Fitting a nanobody to a helical site on a tetratricopeptide repeat protein

This site asks a binder to cover exposed aromatic rings and small nonpolar side chains while also satisfying the glutamates and backbone groups among them. Burying the first kind of surface is generally favorable, but a polar group stripped of water needs a new partner. The target is a tetratricopeptide repeat protein from Comamonadaceae, and the binder is a nanobody. All structures and outcomes here are computed predictions, and none has been measured.

The target sequence, possibly one domain of the protein, is: MDPRAQKEAQLTEALNAYAEGQFDEAIVKLTPLADAPELPLTLQIKARKFMAFSHCAAGRPRPCRQQFELALEQDPTFQLTEAEKGHPVWGREFINARNAARSKRNTRKTS

The starting nanobody is: DVQLVESGGGLVQPGGSLRLSCAASESILSFLAMAWYRQGPGEQRELVAVIYRRDKAHYADSVKGRFTISRDNAKNMVYLLMSNLRPEDTAVYYCNRDLKEPWGQGTQVTVSS

Computed backbone of the complex, before any changes:
Amino acid sequence: MDPRAQKEAQLTEALNAYAEGQFDEAIVKLTPLADAPELPLTLQIKARKFMAFSHCAAGRPRPCRQQFELALEQDPTFQLTEAEKGHPVWGREFINARNAARSKRNTRKTS
Amino acid sequence: DVQLVESGGGLVQPGGSLRLSCAASESILSFLAMAWYRQGPGEQRELVAVIYRRDKAHYADSVKGRFTISRDNAKNMVYLLMSNLRPEDTAVYYCNRDLKEPWGQGTQVTVSS
């Protein structure tokens, strides 16, 4: 099995854990995928997004926001869909992450 | 294409109850999550409730303790039991899978004295 196919299978397993509501298990499985060079950027970002979703769903808003911040650092055009934005917890944390990313960019420009 | 058809809406007085139903054209076990959203006139669509496979569920603060989301995997059905309804619950309610577009037609709930 080629390395990309192996990482994609691991992503599928992680998403199944998320779908079962096993959010900590999902995060453990997603962590090595979020920076995996074998995966295209789109799937790396997907892994980070579901890490954020898992943290927020487990009642941990700060780690949730941190994953969104990392996704935005890697791809400033990263966005949630309208359906995803409607979530009362991670929708708010995404907004907070976007504001934090803009603040860091402004600081970098002045320094 | 997965089809989701909402039903069970209607006109109800404050304090009343309704049960909304969502029929899926495919097995709901294949979805990461099932959800109900609502949209009032001129408002943005907001998530009301989400349920995962092992019946773990999350709710918007505005409906917590009054609404219950549930699923019947054998019938490919998702339900929203709404109790102690208030005028601000008036909206079109939409069933959703995996927090993705597109949206169905929805079912209208009107809470009016």

Numbering runs sequentially along each chain and follows no antibody scheme. At the start, Leu32 in CDR1 rests on target Leu15, Tyr18, Ala19 and Phe50. CDR2 brings Tyr52, Arg53, Arg54, Lys56 and His58 against target Tyr18, Ala19, Glu20, Phe23 and Ala57. Leu99 in CDR3 and the framework residues Tyr37, Leu47 and Trp103 meet a second stretch of the target, from Thr81 to Trp90. A script chooses the substitutions, and each variant is built on and compared with the incumbent, the best design so far.

Leu29Ser/Arg54Gly/Leu99Phe is predicted to be harmful. In the incumbent, Leu29 of CDR1 has no steady contact with the target, Arg54 forms a salt bridge with target Glu20, and Leu99 lies against target Glu84 and Trp90. The variant cannot be placed on the target with confidence, and with all three loops altered, the loss cannot be assigned to any one.

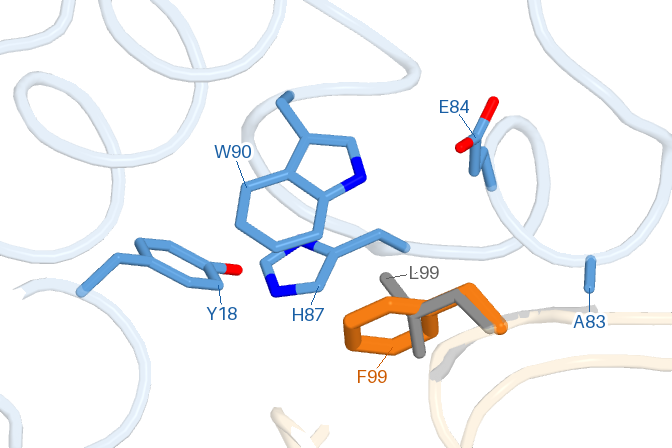
Leu99Phe is shown near target Tyr18, Glu84 and Trp90, with the old side chain gray, the new one orange and target residues blue. In every panel, a dashed line is a polar contact in that particular model; a bond that most other predictions lack is treated as absent in the text.

Tyr52Val/Arg53Ile/Lys56Tyr gives much lower predicted affinity. Tyr52 hydrogen-bonds to target Tyr18 and shares target Phe23 with Lys56, while Arg53 pairs with target Glu20. No reliable complex emerges for the variant. Valine and isoleucine cannot supply those polar side-chain interactions, which may be part of the reason.

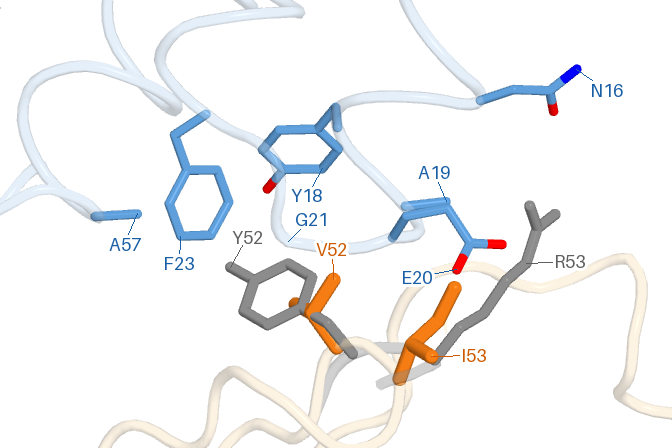
Tyr52Val and Arg53Ile are overlaid on the earlier design's pose, near target Tyr18, Glu20 and Phe23.

Tyr52Trp underperforms the incumbent in silico. Like tyrosine, tryptophan could in principle offer a ring to target Phe23 and a hydrogen bond to target Tyr18, yet the binding mode becomes uncertain. Perhaps the larger ring fits poorly among its present neighbors. The starting design remains the incumbent.

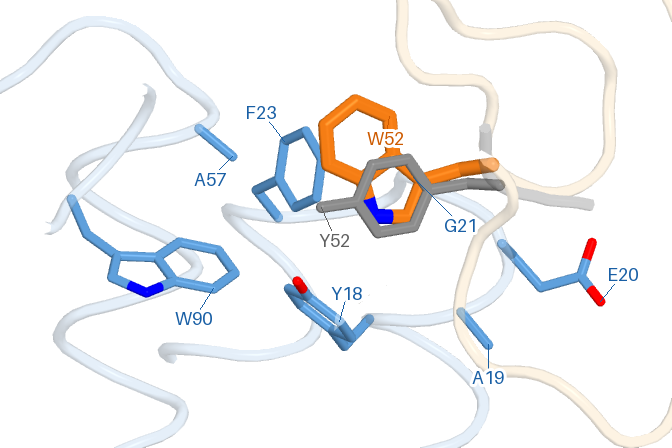
Tyr52Trp is shown with target Tyr18, Ala19 and Phe23.

Tyr52Trp/His58Gln outperforms the starting design in silico by a wide margin and becomes the incumbent. Trp52 keeps the tyrosine's hydrogen bond and packing, and extends over target Ala19, Gly21 and Ala57. Gln58 preserves the histidine's hydrogen bond to the backbone of target Ala57 but leaves target Phe23. Since tryptophan alone is unfavorable, glutamine makes the difference in this background, possibly because a slim, flexible neighbor leaves room for the indole.

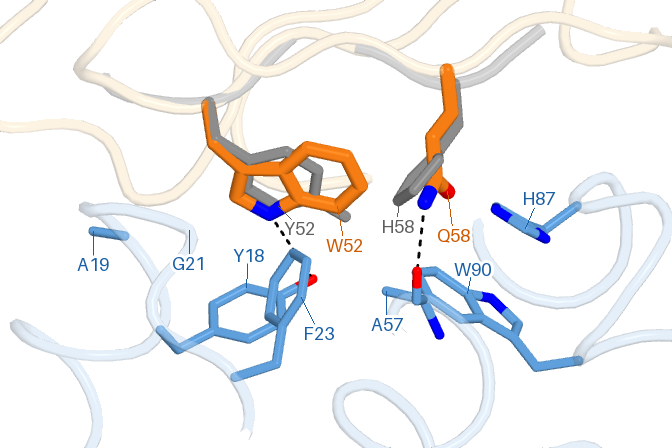
Tyr52Trp and His58Gln are shown with target Tyr18, Gly21, Phe23 and Ala57.

Trp52Ser is predicted to be very harmful. The indole spans the target patch around Tyr18 and Phe23, and without it the nanobody finds no dependable placement. Serine can hydrogen-bond, but is probably too small to reach the same partner or cover that surface.

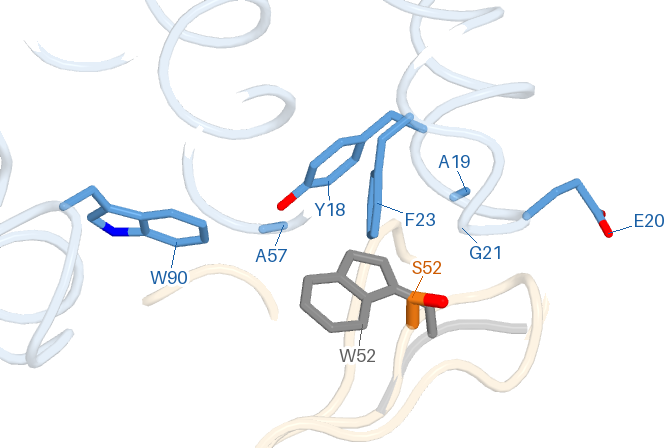
Trp52Ser is overlaid on the earlier design's pose, near target Tyr18, Gly21 and Phe23.

With Arg53Thr, predicted affinity is much lower. In the incumbent, Arg53 hydrogen-bonds to target Asn16, forms a salt bridge with target Glu20, and makes a backbone-to-backbone bond with target Ala19. The variant's pose is unresolved. Threonine has neither the reach nor the charge of arginine, a plausible reason for the loss.

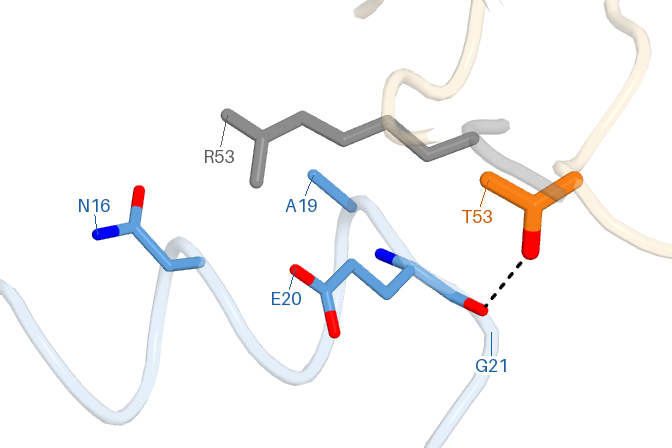
Arg53Thr is shown with target Asn16, Ala19 and Glu20.

Gln58Asp/Leu99Phe is predicted to be harmless but brings no clear gain, so the incumbent stays. The shorter, charged Asp58 loses the hydrogen bond to target Ala57 and finds no steady partner. Phe99 retains the leucine's contacts with target Glu84 and Trp90, adding packing against target Ala83 and a backbone hydrogen bond to target Thr81. A loss in CDR2 may be cancelling a gain in CDR3.

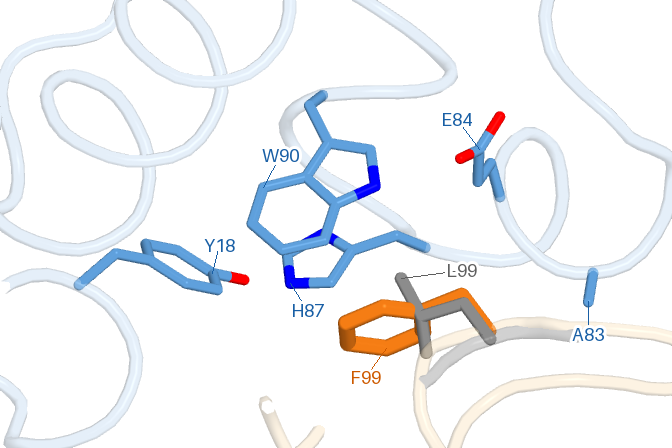
Leu99Phe is shown with target Ala83, Glu84 and Trp90.

Trp52Ile/Gln58His underperforms badly in silico. Isoleucine lacks both the flat ring that covers target Phe23 and a donor for target Tyr18, and no trustworthy pose results. The return of histidine beside target Ala57 may also contribute, as it is already unfavorable next to Trp52.

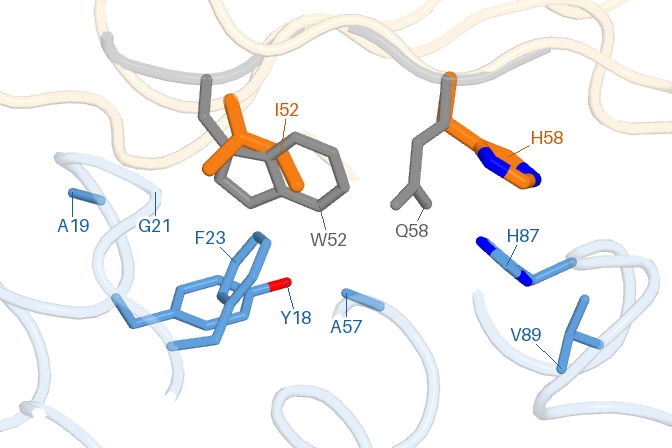
Trp52Ile and Gln58His are overlaid on the earlier design's pose, near target Tyr18, Phe23 and Ala57.

Phe31Leu is predicted to be strongly harmful. This CDR1 residue only grazes target Ala19, yet replacing it leaves the whole placement in doubt. The contacts do not explain this, although the ring might support the shape of the loop.

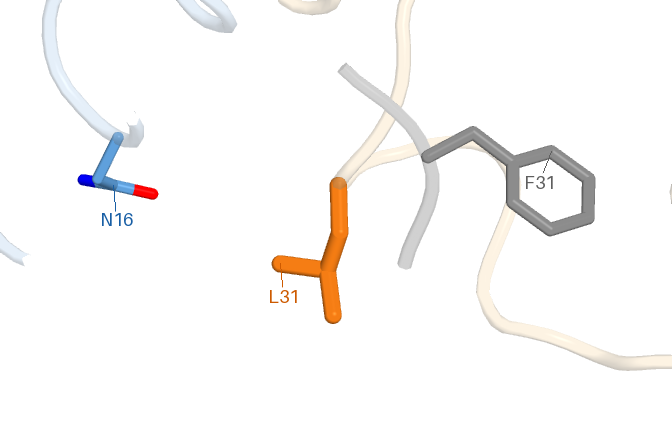
Phe31Leu is overlaid on the earlier design's pose, near target Asn16.

For Arg53Lys/Lys56Ala, predicted affinity is far lower. Lysine keeps the charge at binder position 53 but lacks the branched guanidinium group, which suits simultaneous contact with target Asn16 and Glu20. Alanine removes most of the Lys56 side chain that lies on target Gly21 and Phe23. With no convincing complex to inspect, either substitution could be responsible.

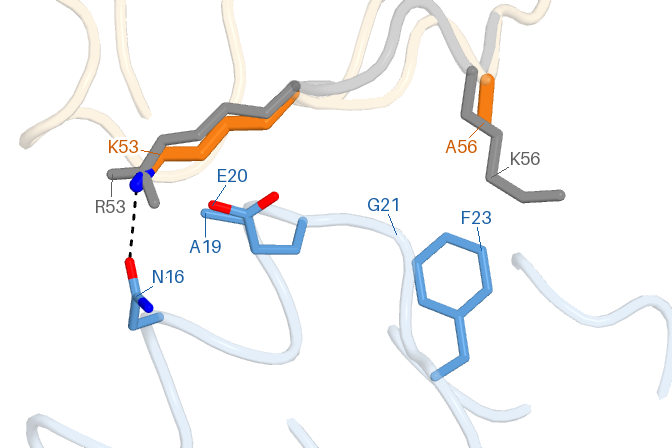
Arg53Lys and Lys56Ala are shown with target Asn16, Glu20, Gly21 and Phe23.

Trp52Phe is predicted to be harmful. Phenylalanine still sits against target Tyr18, Ala19 and Phe23, but loses the hydrogen bond to Tyr18 and the contacts with target Gly21 and Ala57. Elsewhere, binder Lys56 gains a hydrogen bond to the backbone of target Gly21, and binder Glu101 approaches the like charge of target Glu82. The penalty is milder than with serine, suggesting that a ring does part of the job and that polarity or extra reach does the rest.

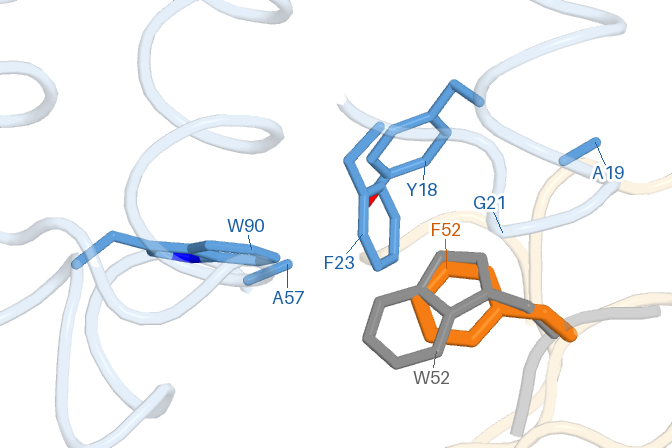
Trp52Phe is shown with target Tyr18, Ala19, Phe23 and Ala57.

Lys56Trp/Gln58Asn underperforms the incumbent severely in silico. It puts a bulky ring where lysine lies along target Gly21 and Phe23, and shortens by one methylene the amide side chain that reaches target Ala57. Crowding or a missed hydrogen bond could be at fault, but the modelled complex is too uncertain to tell.

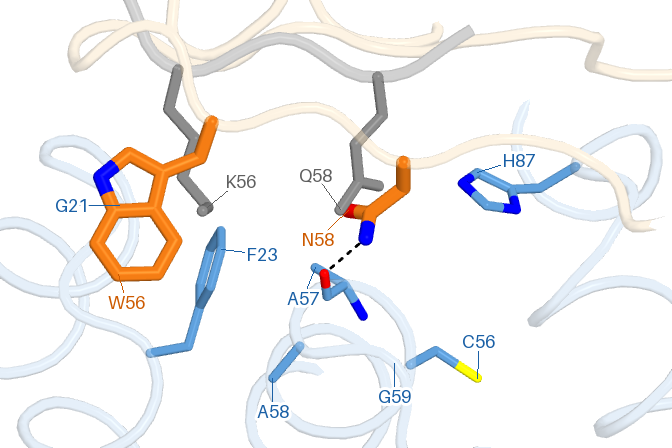
Lys56Trp and Gln58Asn are shown with target Gly21, Phe23 and Ala57.

Leu99Phe on its own is predicted to be helpful and is carried forward. Phe99 keeps target Glu84 and Trp90, adds target Ala83 and His87, and hydrogen-bonds through its backbone to target Thr81. The broader ring appears to fill this partly aromatic surface better than leucine. This also suggests that the accompanying substitutions masked its benefit in the two earlier variants containing it.

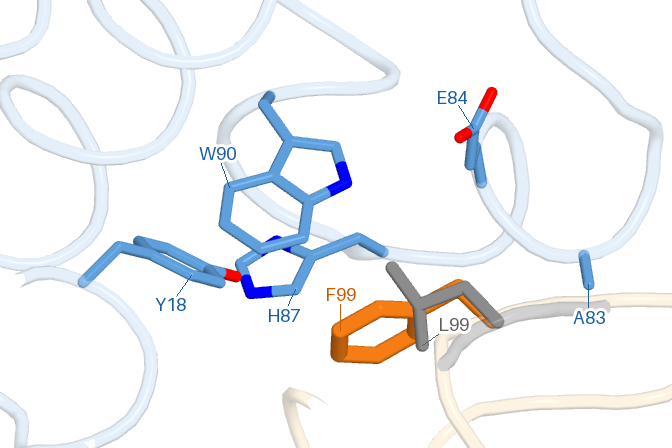
Leu99Phe is shown with target Ala83, Glu84, His87 and Trp90.

Arg54Gly/Glu101Tyr has lower predicted affinity than the new incumbent. Gly54 trades the salt bridge with target Glu20 for a hydrogen bond between their backbones. In CDR3, Glu101 only brushes target Glu82 and Ala83, and the tyrosine makes similarly faint contact with Glu82. The salt bridge is the visible loss, but this pair cannot establish it as the cause.

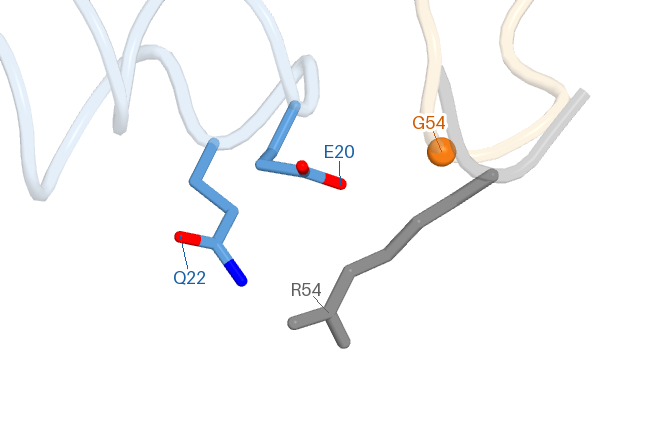
Arg54Gly is shown with target Glu20 and Gln22.

Glu101Tyr alone is predicted to be harmful. Here tyrosine packs against target Glu82 and hydrogen-bonds to it, replacing a glutamate that hardly engages the target. These contacts look favorable and do not account for the result. They also need no help from Arg54Gly to accompany a loss, so glycine may not have been the problem in the preceding pair.

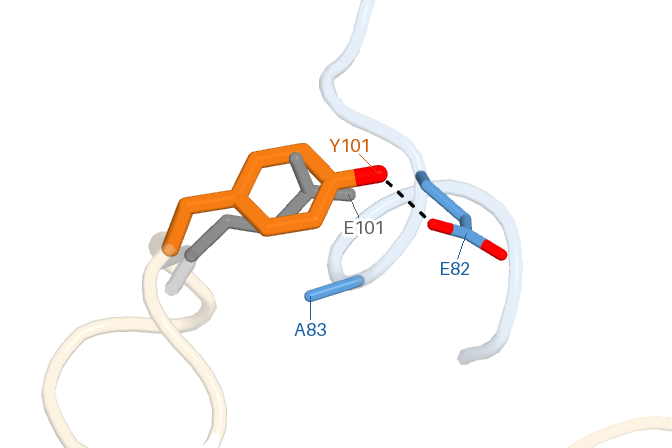
Glu101Tyr is shown with target Glu82 and Ala83.

Trp52Tyr/Arg54Gly/Lys56Ile gives higher predicted affinity and becomes the incumbent. Tyr52 keeps the hydrogen bond to target Tyr18 and all the indole's packing partners except target Ala57. Gly54 gives up the salt bridge and merely skims target Ala19 and Glu20, while Ile56 retains target Gly21 but leaves Phe23. Farther off, binder Leu47 regains a backbone hydrogen bond with target Gly86, and binder Phe99 loses target His87. The smaller CDR2 side chains may let the nanobody seat differently, though none can be credited individually.

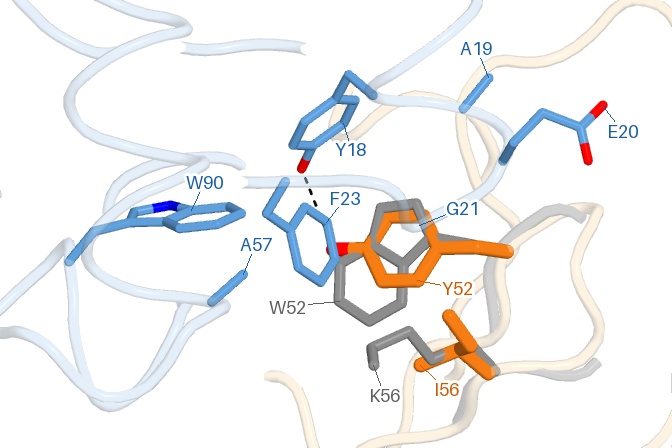
Trp52Tyr and Lys56Ile are shown with target Tyr18, Ala19, Gly21 and Phe23.

Ile56Lys/Gln58Met is predicted to be very harmful. Lys56 recovers contact with target Phe23 and hydrogen-bonds to the backbone of target Gly21. Met58 still touches target Ala57 but cannot reproduce glutamine's hydrogen bond to its backbone. An unsatisfied backbone group is a plausible cost, although the lysine's share is not isolated.

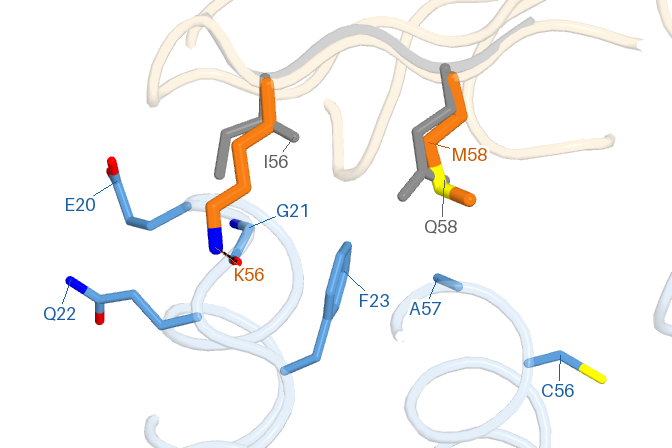
Ile56Lys and Gln58Met are shown with target Gly21, Phe23 and Ala57.

With Leu32Thr, predicted affinity is sharply lower. In the incumbent, this CDR1 leucine reaches a hydrophobic cluster of target Leu15, Ala19 and Phe50. Threonine touches target Tyr18 and Ala19 but loses Leu15 and Phe50, and is probably too short and too polar for that spot.

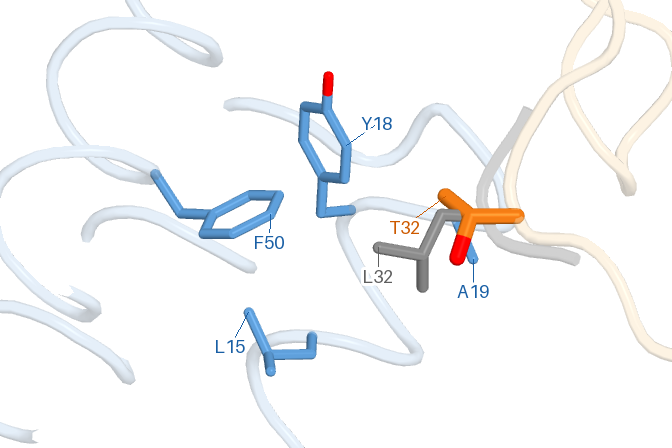
Leu32Thr is shown with target Leu15, Tyr18, Ala19 and Phe50.

Gly54Ser/Gln58Ile underperforms in silico by a large margin. Ser54 gains a hydrogen bond to the backbone of target Glu20, but binder Arg53 loses its bond to target Asn16. Ile58, like methionine, contacts target Ala57 without hydrogen-bonding to it. Either loss could matter. Aspartate also drops the bond at binder position 58, apparently at less cost, so covering that backbone with a nonpolar group may be worse than leaving it open.

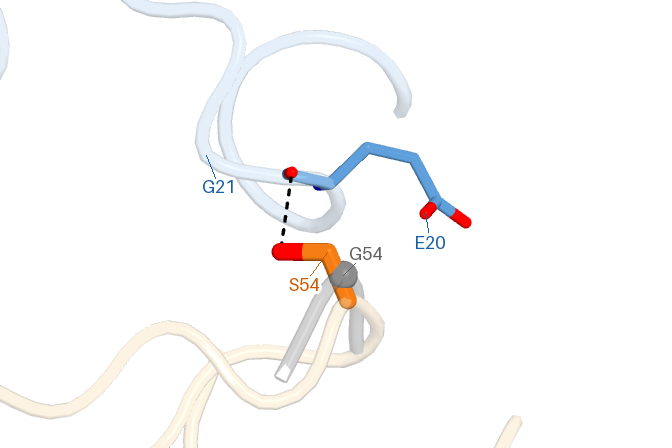
Gly54Ser is shown with target Glu20 and Gly21.

The best design overall is the starting nanobody with Arg54Gly/Lys56Ile/His58Gln/Leu99Phe, position 52 having returned to tyrosine. It far outperforms the start in silico, and its interface is predicted with confidence.

Its sequence is: DVQLVESGGGLVQPGGSLRLSCAASESILSFLAMAWYRQGPGEQRELVAVIYRGDIAQYADSVKGRFTISRDNAKNMVYLLMSNLRPEDTAVYYCNRDFKEPWGQGTQVTVSS

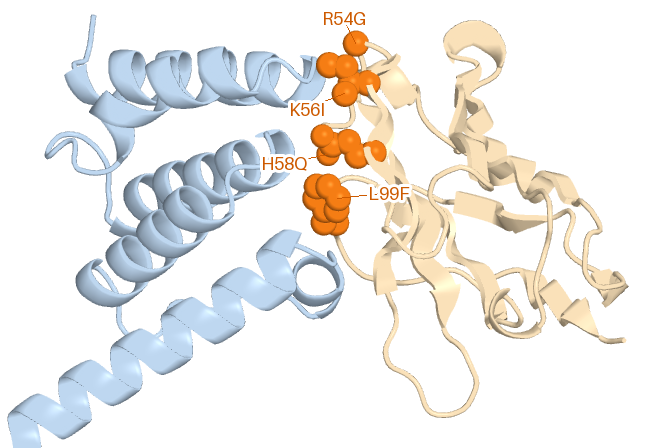
The whole final complex is shown with the target pale blue, the binder pale orange and the side chains that differ from the start as orange spheres.

For this target, the predictions favor nonpolar packing combined with a few well-placed polar groups. Binder position 52 wants an aromatic ring that covers target Phe23 and can hydrogen-bond to target Tyr18: tyrosine, or tryptophan when paired with Gln58. Glutamine is the preferred residue at 58, where it reaches the backbone of target Ala57, and arginine at 53, where it links target Asn16 and Glu20. Binder Leu32 covers target Leu15 and Phe50, while Phe99 finishes against target Tyr18, Glu84 and Trp90. Framework Tyr37, Leu47 and Trp103 hold the target stretch from Ala83 to Pro88, though they were never varied. Gly54 and Ile56 are supported only as a set with Tyr52, but they show that a second salt bridge to target Glu20 is dispensable.

The predictions argue against small or aliphatic residues at binder position 52, replacing Arg53, and the substitutions Phe31Leu, Leu32Thr and Glu101Tyr. Shorter or nonpolar replacements for Gln58 also look unfavorable, although that evidence comes from combined substitutions. An added contact does not by itself raise predicted affinity, and positions 52 and 58 are best chosen together.